The starting design was an 80-residue helical minibinder that lay against the flagellar secretion chaperone FliS, mainly through its own second and fourth helices. All structures and outcomes here were predicted computationally, and none was verified by experiment.

Target sequence: MAINNPYNQYKQNSVTTASPEELTLMLYNGAIKFVNIAKIEMEAKNIERTNEAIVRSQDIIRELNGSLNMNYPISENLRTLYTFILEKLIDANIQKDIKIIEEILPIIEEMRDTWKLVIEEVKRQKFAQGAR

Starting design: MSPFDKLQAILDEYGDSPEALFFKILNERSREKLAKLPGEIYERLYQQYADLAEEAEREGGLSKSIFMSLVEIAAELAQQ

The predicted pose of the binder on its target:
């Protein structure tokens, strides 16, 4: 794991050691944050700040991609999704086309919202195993 | 068997990792959201989902295109 990437910055704000699933959620939230910043700065025609926000979001998506355990069959599908998002971020930055951002943002948001439910289900399963 | 049940059966073959659970939950979220939509939108998205589920069943898995289409439908459902 890269020590000085945005993922480590988010981890520094944690009170306790986060589970792998909680770290993934933090990465989704971070990606959404910088994609939203990129949208705002692109609308304002702030080219330098748009570039910075897109690069920050790409770094986070690369971290998600790099964390995949390729022994799981579903990881091929996640890699496809993360690669698609990375390619769209490149295109959006080159073309300065807000519609590309608007295409991918709902996808990342749905992934984040679904992952919240994964975390709750994992907690529920651990509680049921340990309860009574 | 509904298209959501077909997809769930396919997803069961992907194991029990949190990542596989993620897509099982995404499938159930899509079922629930679709059930709440008004007739014309419901029929269109249900048919798209059904076509993709049938294709995944024929292929025995989630190809790149099937998977991305399902994710895009899920995102559209979230915006309804």
């Amino acid at each position: 794991m890269a020590i000085n990437n945005p993922y480590n910055q988010y981890k520094q704000n944690s009170v306790t050691t986060a589970s792998p699933e909680e770290l993934t959620l933090m990465l989704y939230n971070g990606a959404i944050k910088f994609v939203n910043i990129a949208k705002i700065e692109m609308e304002a025609k702030n080219i330098e700040r748009t570039n910075e926000a897109i690069v920050r979001s790409q770094d986070i998506i690369r971290e998600l991609n790099g964390s995949l355990n390729m022994n799981y069959p579903i990881s091929e599908n996640l890699r496809t999704l993360y690669t698609f998002i990375l390619e769209k971020l490149i295109d959006a930055n080159i073309q300065k086309d807000i519609k590309i951002i608007e295409e991918i943002l709902p996808i990342i948001e749905e992934m984040r919202d679904t992952w919240k439910l994964v975390i709750e289900e994992v907690k529920r399963q651990k509680f049921a195993q340990g309860a009574r | 068997m509904s298209p959501f049940d077909k997809l769930q059966a396919i997803l069961d073959e992907y194991g029990d990792s949190p990542e596989a659970l993620f897509f099982k939950i995404l499938n159930e979220r899509s079922r629930e959201k679709l059930a709440k939509l008004p007739g014309e939108i419901y029929e269109r998205l249900y048919q798209q989902y059904a076509d993709l589920a049938e294709e995944a069943e024929r292929e025995g898995g989630l190809s790149k295109s099937i998977f991305m289409s399902l994710v895009e439908i899920a995102a559209e459902l979230a915006q309804q």

On binder helix 2, Phe22 sat against target Met111, Thr114, Trp115 and Val118, Phe23 met target Ile74 and Leu78, and Arg29 and Lys33 paired with target Glu110. Helix 4 placed Phe67, Met68 and Val71 around target Leu81. Each candidate carried swaps in the binder and was compared with the template, the best design up to that point.

The first candidate, Ala20Glu/Leu62Tyr, replaced an alanine that grazed target Ile74 and a loop leucine whose backbone hydrogen-bonded to target Asn77. The predicted result was far poorer binding. No reliable pose emerged; a carboxylate beside the nonpolar isoleucine may have been unfavorable, although either swap could have been responsible.

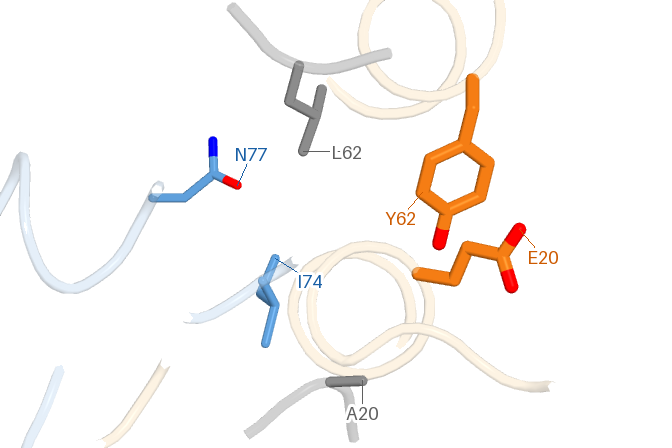
Leu62Tyr and Ala20Glu overlaid on the template pose near target Ile74 and Asn77, with old side chains gray, new ones orange and target residues blue. The close-ups each come from a single predicted structure, whose polar contacts are dashed; the text follows the consensus of the predictions, so the two can differ.

Ala20Pro/Lys33Met changed the same alanine and the lysine paired with target Glu110. With these swaps, computed binding came out much weaker than for the template. The binder could not be placed confidently. Proline may have disturbed helix 2, and methionine cannot form a salt bridge.

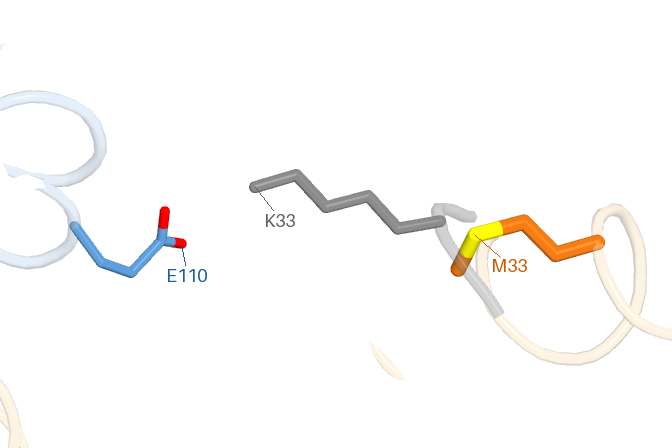
Lys33Met overlaid on the template pose beside target Glu110.

Pro18Gly/Phe23Met altered helix 2 where the proline touched target Glu21 and Trp115 and the phenylalanine touched target Ile74 and Leu78. These swaps greatly weakened modelled binding. The pose was left uncertain, perhaps because two rigid rings had given way to flexible residues.

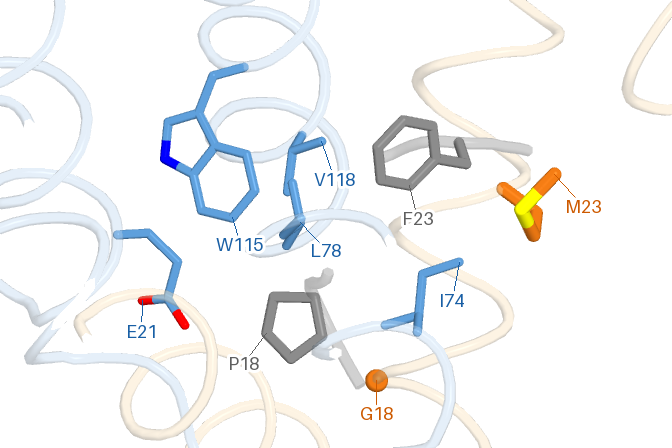
Pro18Gly and Phe23Met on the template pose, with target Glu21, Ile74, Leu78 and Trp115.

Phe22His/Glu72Asp replaced the ring lying against target Met111 and Trp115 and shortened a helix 4 acid near target Glu103. The main finding was a far weaker predicted interaction. No dependable pose was obtained. Polar histidine plausibly suited this hydrophobic patch poorly, though it was not tested alone.

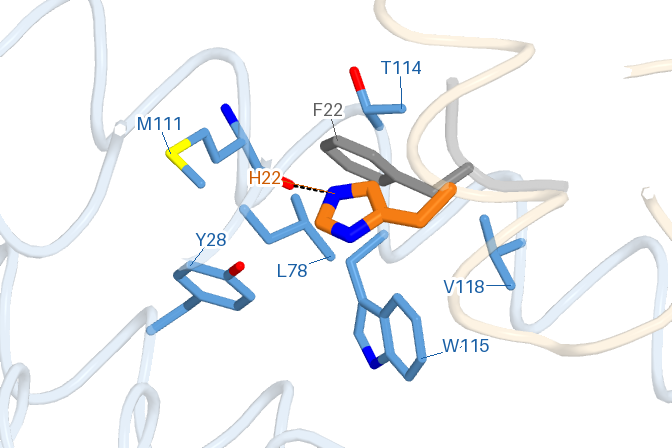
Phe22His among target Leu78, Met111, Thr114, Trp115 and Val118.

Ser17Lys/Arg29Glu changed a loop serine resting on target Tyr72 and the arginine that paired with target Glu110 and hydrogen-bonded to target Thr114. Carrying both, the binder was expected to interact much more weakly than the template. Its placement was unresolved, but charge reversal near target Glu110 and Asp113 probably turned attraction into repulsion.

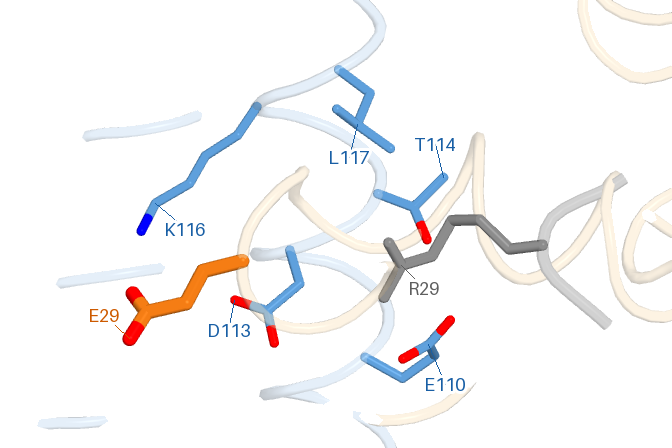
Arg29Glu on the template pose, with target Glu110, Asp113, Thr114 and Leu117.

Tyr14Lys/Lys33His replaced a helix 1 tyrosine lying on target Pro73 and Ile74 and the lysine bridging to target Glu110. On balance, predicted binding was about unchanged. Lys14 still reached target Ile74, His33 only brushed the glutamate, and binder Phe23 gained contact with target Asn77. Neither the tyrosine ring nor this salt bridge appeared indispensable.

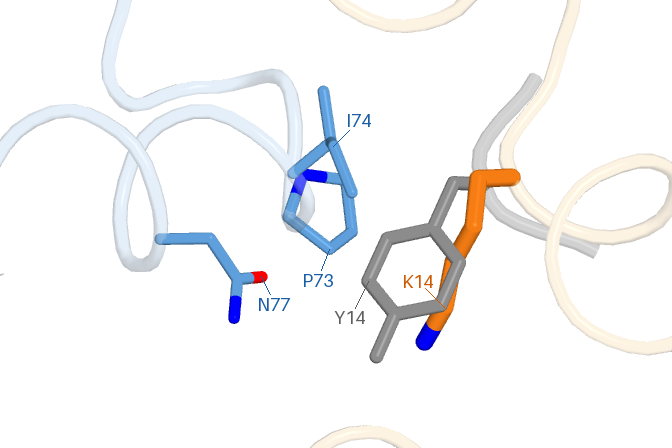
Tyr14Lys beside target Pro73, Ile74 and Asn77.

Phe23Ser/Lys64Gln exchanged the ring on target Ile74 and Leu78 and a helix 4 lysine on target Thr80. With this pair, modelled binding fell far below the template's. No trustworthy pose remained, possibly because serine was too small and polar to cover the aliphatic patch.

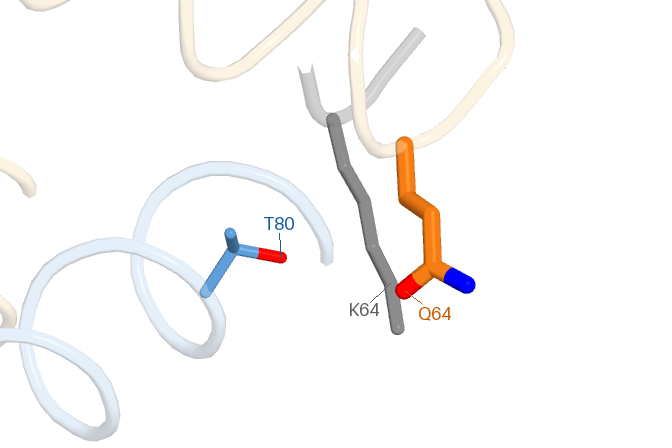
Lys64Gln overlaid on the template pose near target Thr80.

Ser17Met/Phe67Gln changed the serine on target Tyr72 and the phenylalanine on target Asn77 and Leu81. These swaps left computed binding essentially as it was. Both new residues kept those contacts, Gln67 added hydrogen bonds to target Asn77, including its backbone, and binder Phe23 reached target Leu81. The polar bonds may have compensated for the missing ring.

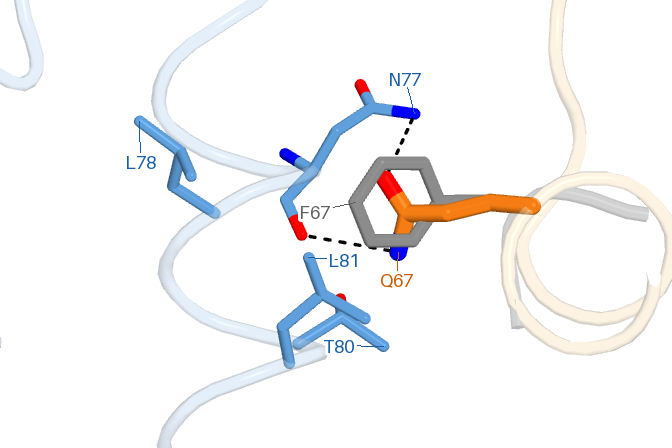
Phe67Gln with target Asn77, Leu78, Thr80 and Leu81.

Phe23Tyr/Arg29Asp added a hydroxyl to the ring on target Ile74 and Leu78 and replaced the arginine engaging target Glu110 and Thr114. The key result was a much weaker predicted interaction. In a shifted pose, Tyr23 hydrogen-bonded to the backbone of target Asn77 and Leu78, while Asp29 scarcely reached target Glu110 and Leu117. As with Arg29Glu, an acid facing an acidic surface was the likely liability.

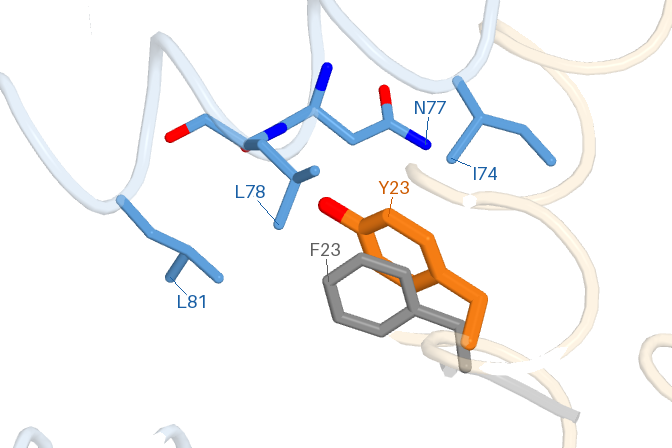
Phe23Tyr with target Ile74, Asn77, Leu78 and Leu81.

Ser17Asp/Phe67Leu again altered the serine on target Tyr72 and the ring on target Asn77 and Leu81. Bearing these swaps, the binder formed a far weaker modelled interaction than the template. It moved, neither new residue held a stable contact, and binder Phe22 lost target Val118. Leucine, lacking both the ring's breadth and glutamine's hydrogen bonds, may have contributed, as may the new loop charge.

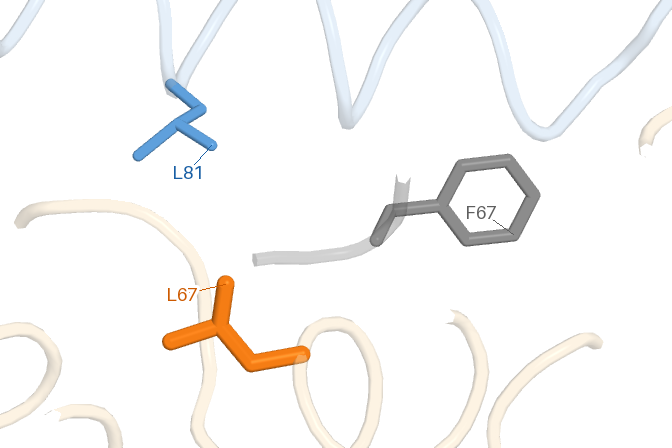
Phe67Leu near target Leu81, with the template overlaid on the new pose.

Glu19Val/Phe67Tyr replaced a helix 2 glutamate touching target Leu78 and that same ring. The net prediction was much poorer binding. Val19 lay against target Ile74 and Leu78, but the pose changed and Tyr67 merely skimmed target Pro73. The added hydroxyl may not have fitted the original site.

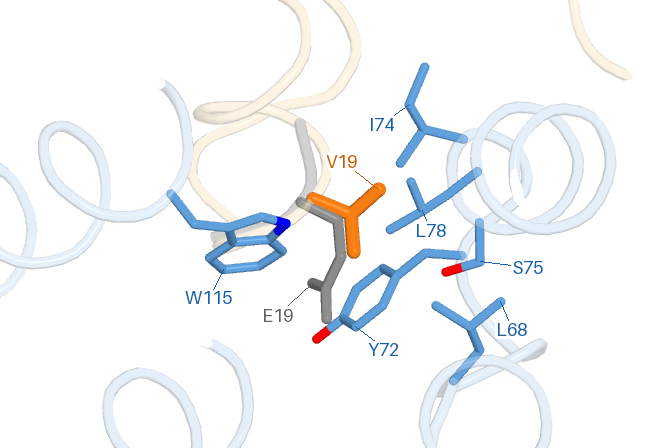
Glu19Val with target Tyr72, Ile74, Ser75 and Leu78.

Ile25Val/Ala75Lys changed a helix 2 isoleucine on target Thr114, Leu117 and Val118 and a helix 4 alanine on target Pro106 and Ile107. With these swaps, predicted binding came out about equal to the template's. Val25 kept the same partners and Lys75 retained target Ile107, suggesting some latitude in size at both positions.

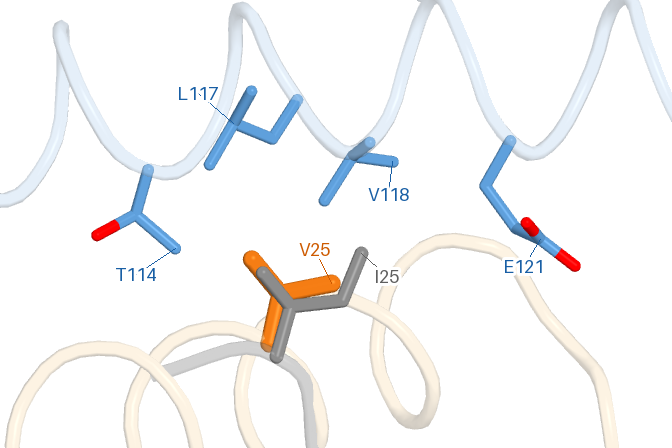
Ile25Val against target Thr114, Leu117 and Val118.

Lys33Arg/Lys64Arg exchanged the lysines at target Glu110 and Thr80. Together, these swaps strengthened predicted binding, and the candidate became the template. Arg33 kept the salt bridge and Arg64 the threonine contact, so the contacts did not explain the gain. Arginine's longer reach and broader charged group may have helped.

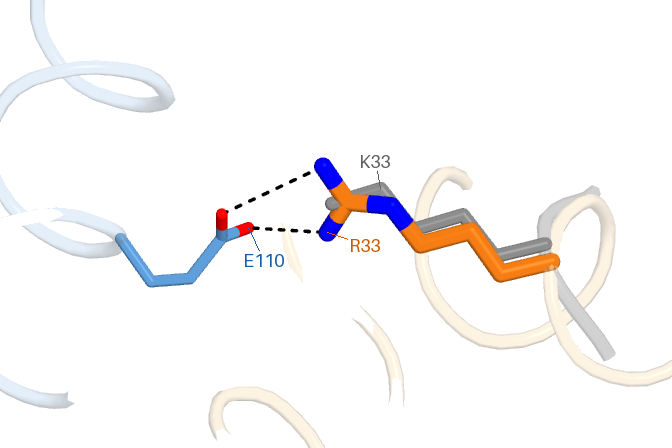
Lys33Arg beside target Glu110.

Arg33His/Phe67Trp replaced the new arginine at target Glu110 and enlarged the ring on target Asn77 and Leu81. The central observation was a far weaker computed interaction. The binder shifted, His33 made no lasting contact, and Trp67 kept only target Asn77. Because His33 had been tolerated earlier, the bulky indole was the likelier cause.

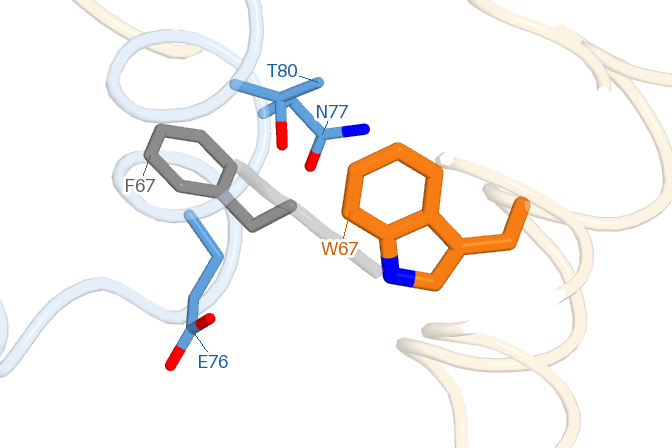
Phe67Trp near target Glu76, Asn77 and Thr80, with the template overlaid on the new pose.

Asn27Leu/Leu45Phe changed residues in helices 2 and 3, neither in stable contact with FliS. Carrying them, the binder formed a stronger predicted interaction than the template and took its place. The new residues also stayed off the target, but binder Leu21, Phe22 and Phe23 gained contacts with target Val118, Leu78 and Asn77, respectively, while others lapsed, including binder Tyr14 with target Pro73. Better packing within the binder may have adjusted how helix 2 sat.

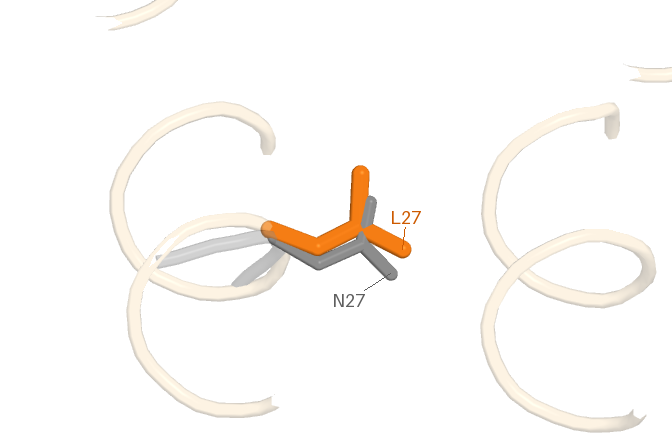
Asn27Leu, with no target residue near enough to be drawn.

Met68Phe/Ala74Lys altered helix 4 where the methionine touched target Thr80, Leu81 and Phe84 and the alanine touched target Glu110. Overall, modelled binding was about the same. Phe68 retained target Leu81 and Phe84, and Lys74 formed a salt bridge to target Glu110 as binder Arg33 lost its own. One ion pair apparently replaced another.

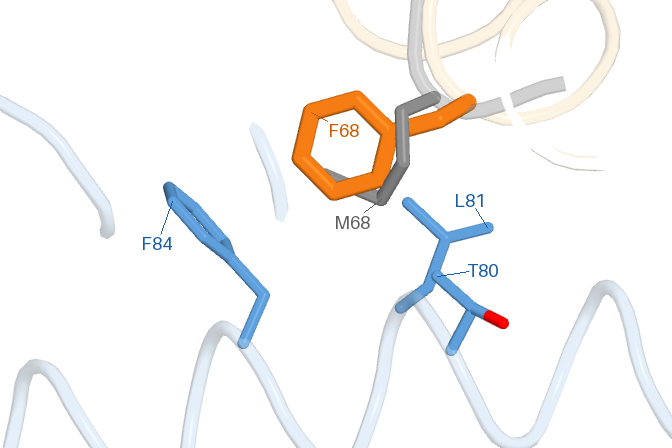
Met68Phe against target Thr80, Leu81 and Phe84.

Phe23Tyr/Arg64Lys changed the ring now touching target Ile74, Asn77, Leu78 and Leu81 and the arginine on target Thr80, by now paired with target Glu76. With both swaps, expected binding came out level with the template's. Tyr23 lost target Leu81 but hydrogen-bonded to the backbone of target Asn77, and Lys64 kept the salt bridge. This tolerance of tyrosine pointed further to Arg29Asp as the earlier problem.

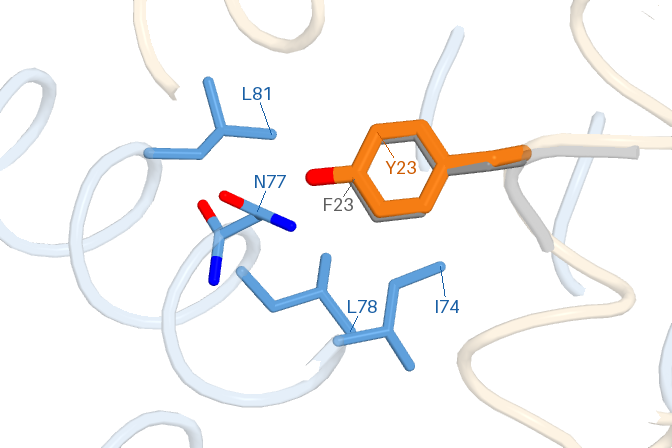
Phe23Tyr among target Ile74, Asn77, Leu78 and Leu81.

Glu19Asp/Gln79Phe replaced the glutamate on target Leu78 and a helix 4 glutamine on target Pro106. These swaps left predicted binding much as it was. Both contacts persisted, and Asp19 added a hydrogen bond to target Ser75, which perhaps did little more than replace a bond to water.

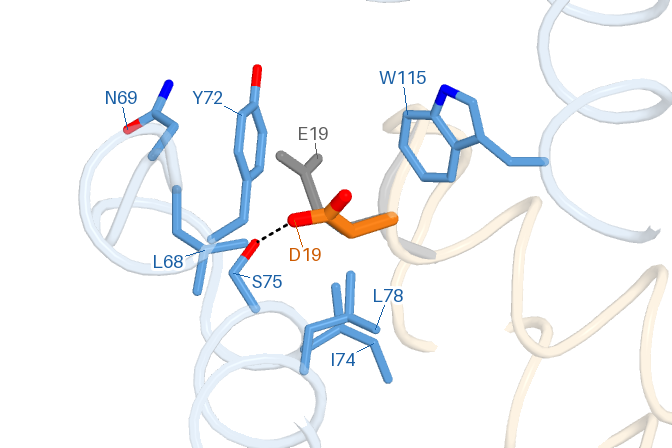
Glu19Asp with target Tyr72, Ile74, Ser75 and Leu78.

The best design overall carried Asn27Leu/Lys33Arg/Leu45Phe/Lys64Arg. It was predicted to bind better than the starting design, with a confidently modelled interface.

Final design: MSPFDKLQAILDEYGDSPEALFFKILLERSRERLAKLPGEIYERFYQQYADLAEEAEREGGLSRSIFMSLVEIAAELAQQ

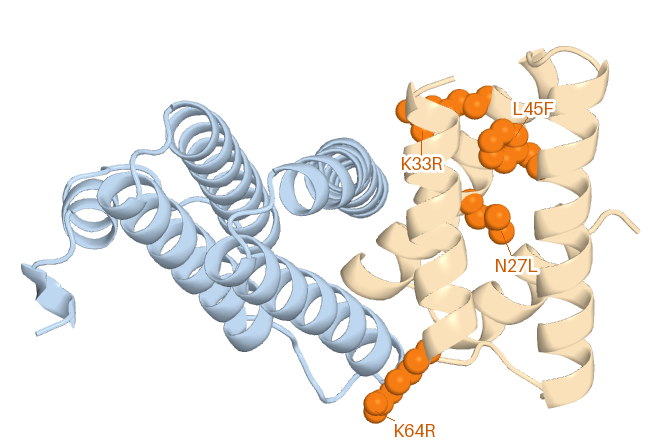
The final complex, with FliS pale blue, the binder pale orange and side chains differing from the start as orange spheres.

The predictions favored a hydrophobic center flanked by positive charges. On binder helix 2, this meant phenylalanine at 22 against target Met111 and Trp115, phenylalanine or tyrosine at 23 over target Ile74 and Leu78, and a branched aliphatic residue at 25. Helix 4 covered the region around target Asn77 and Leu81 with phenylalanine or glutamine at 67 and nonpolar residues at 68 and 71. Binder Arg29 faced target Glu110, and arginines at 33 and 64, near target Glu110 and Glu76, were favored as a pair, as were Leu27 and Phe45 away from the interface.

Because swaps came in pairs, individual liabilities remained inferences. The predictions argued against acids at binder position 29, histidine at 22, nonaromatic residues at 23, and leucine, tyrosine or tryptophan at 67, and more tentatively against glycine at 18 and glutamate or proline at 20.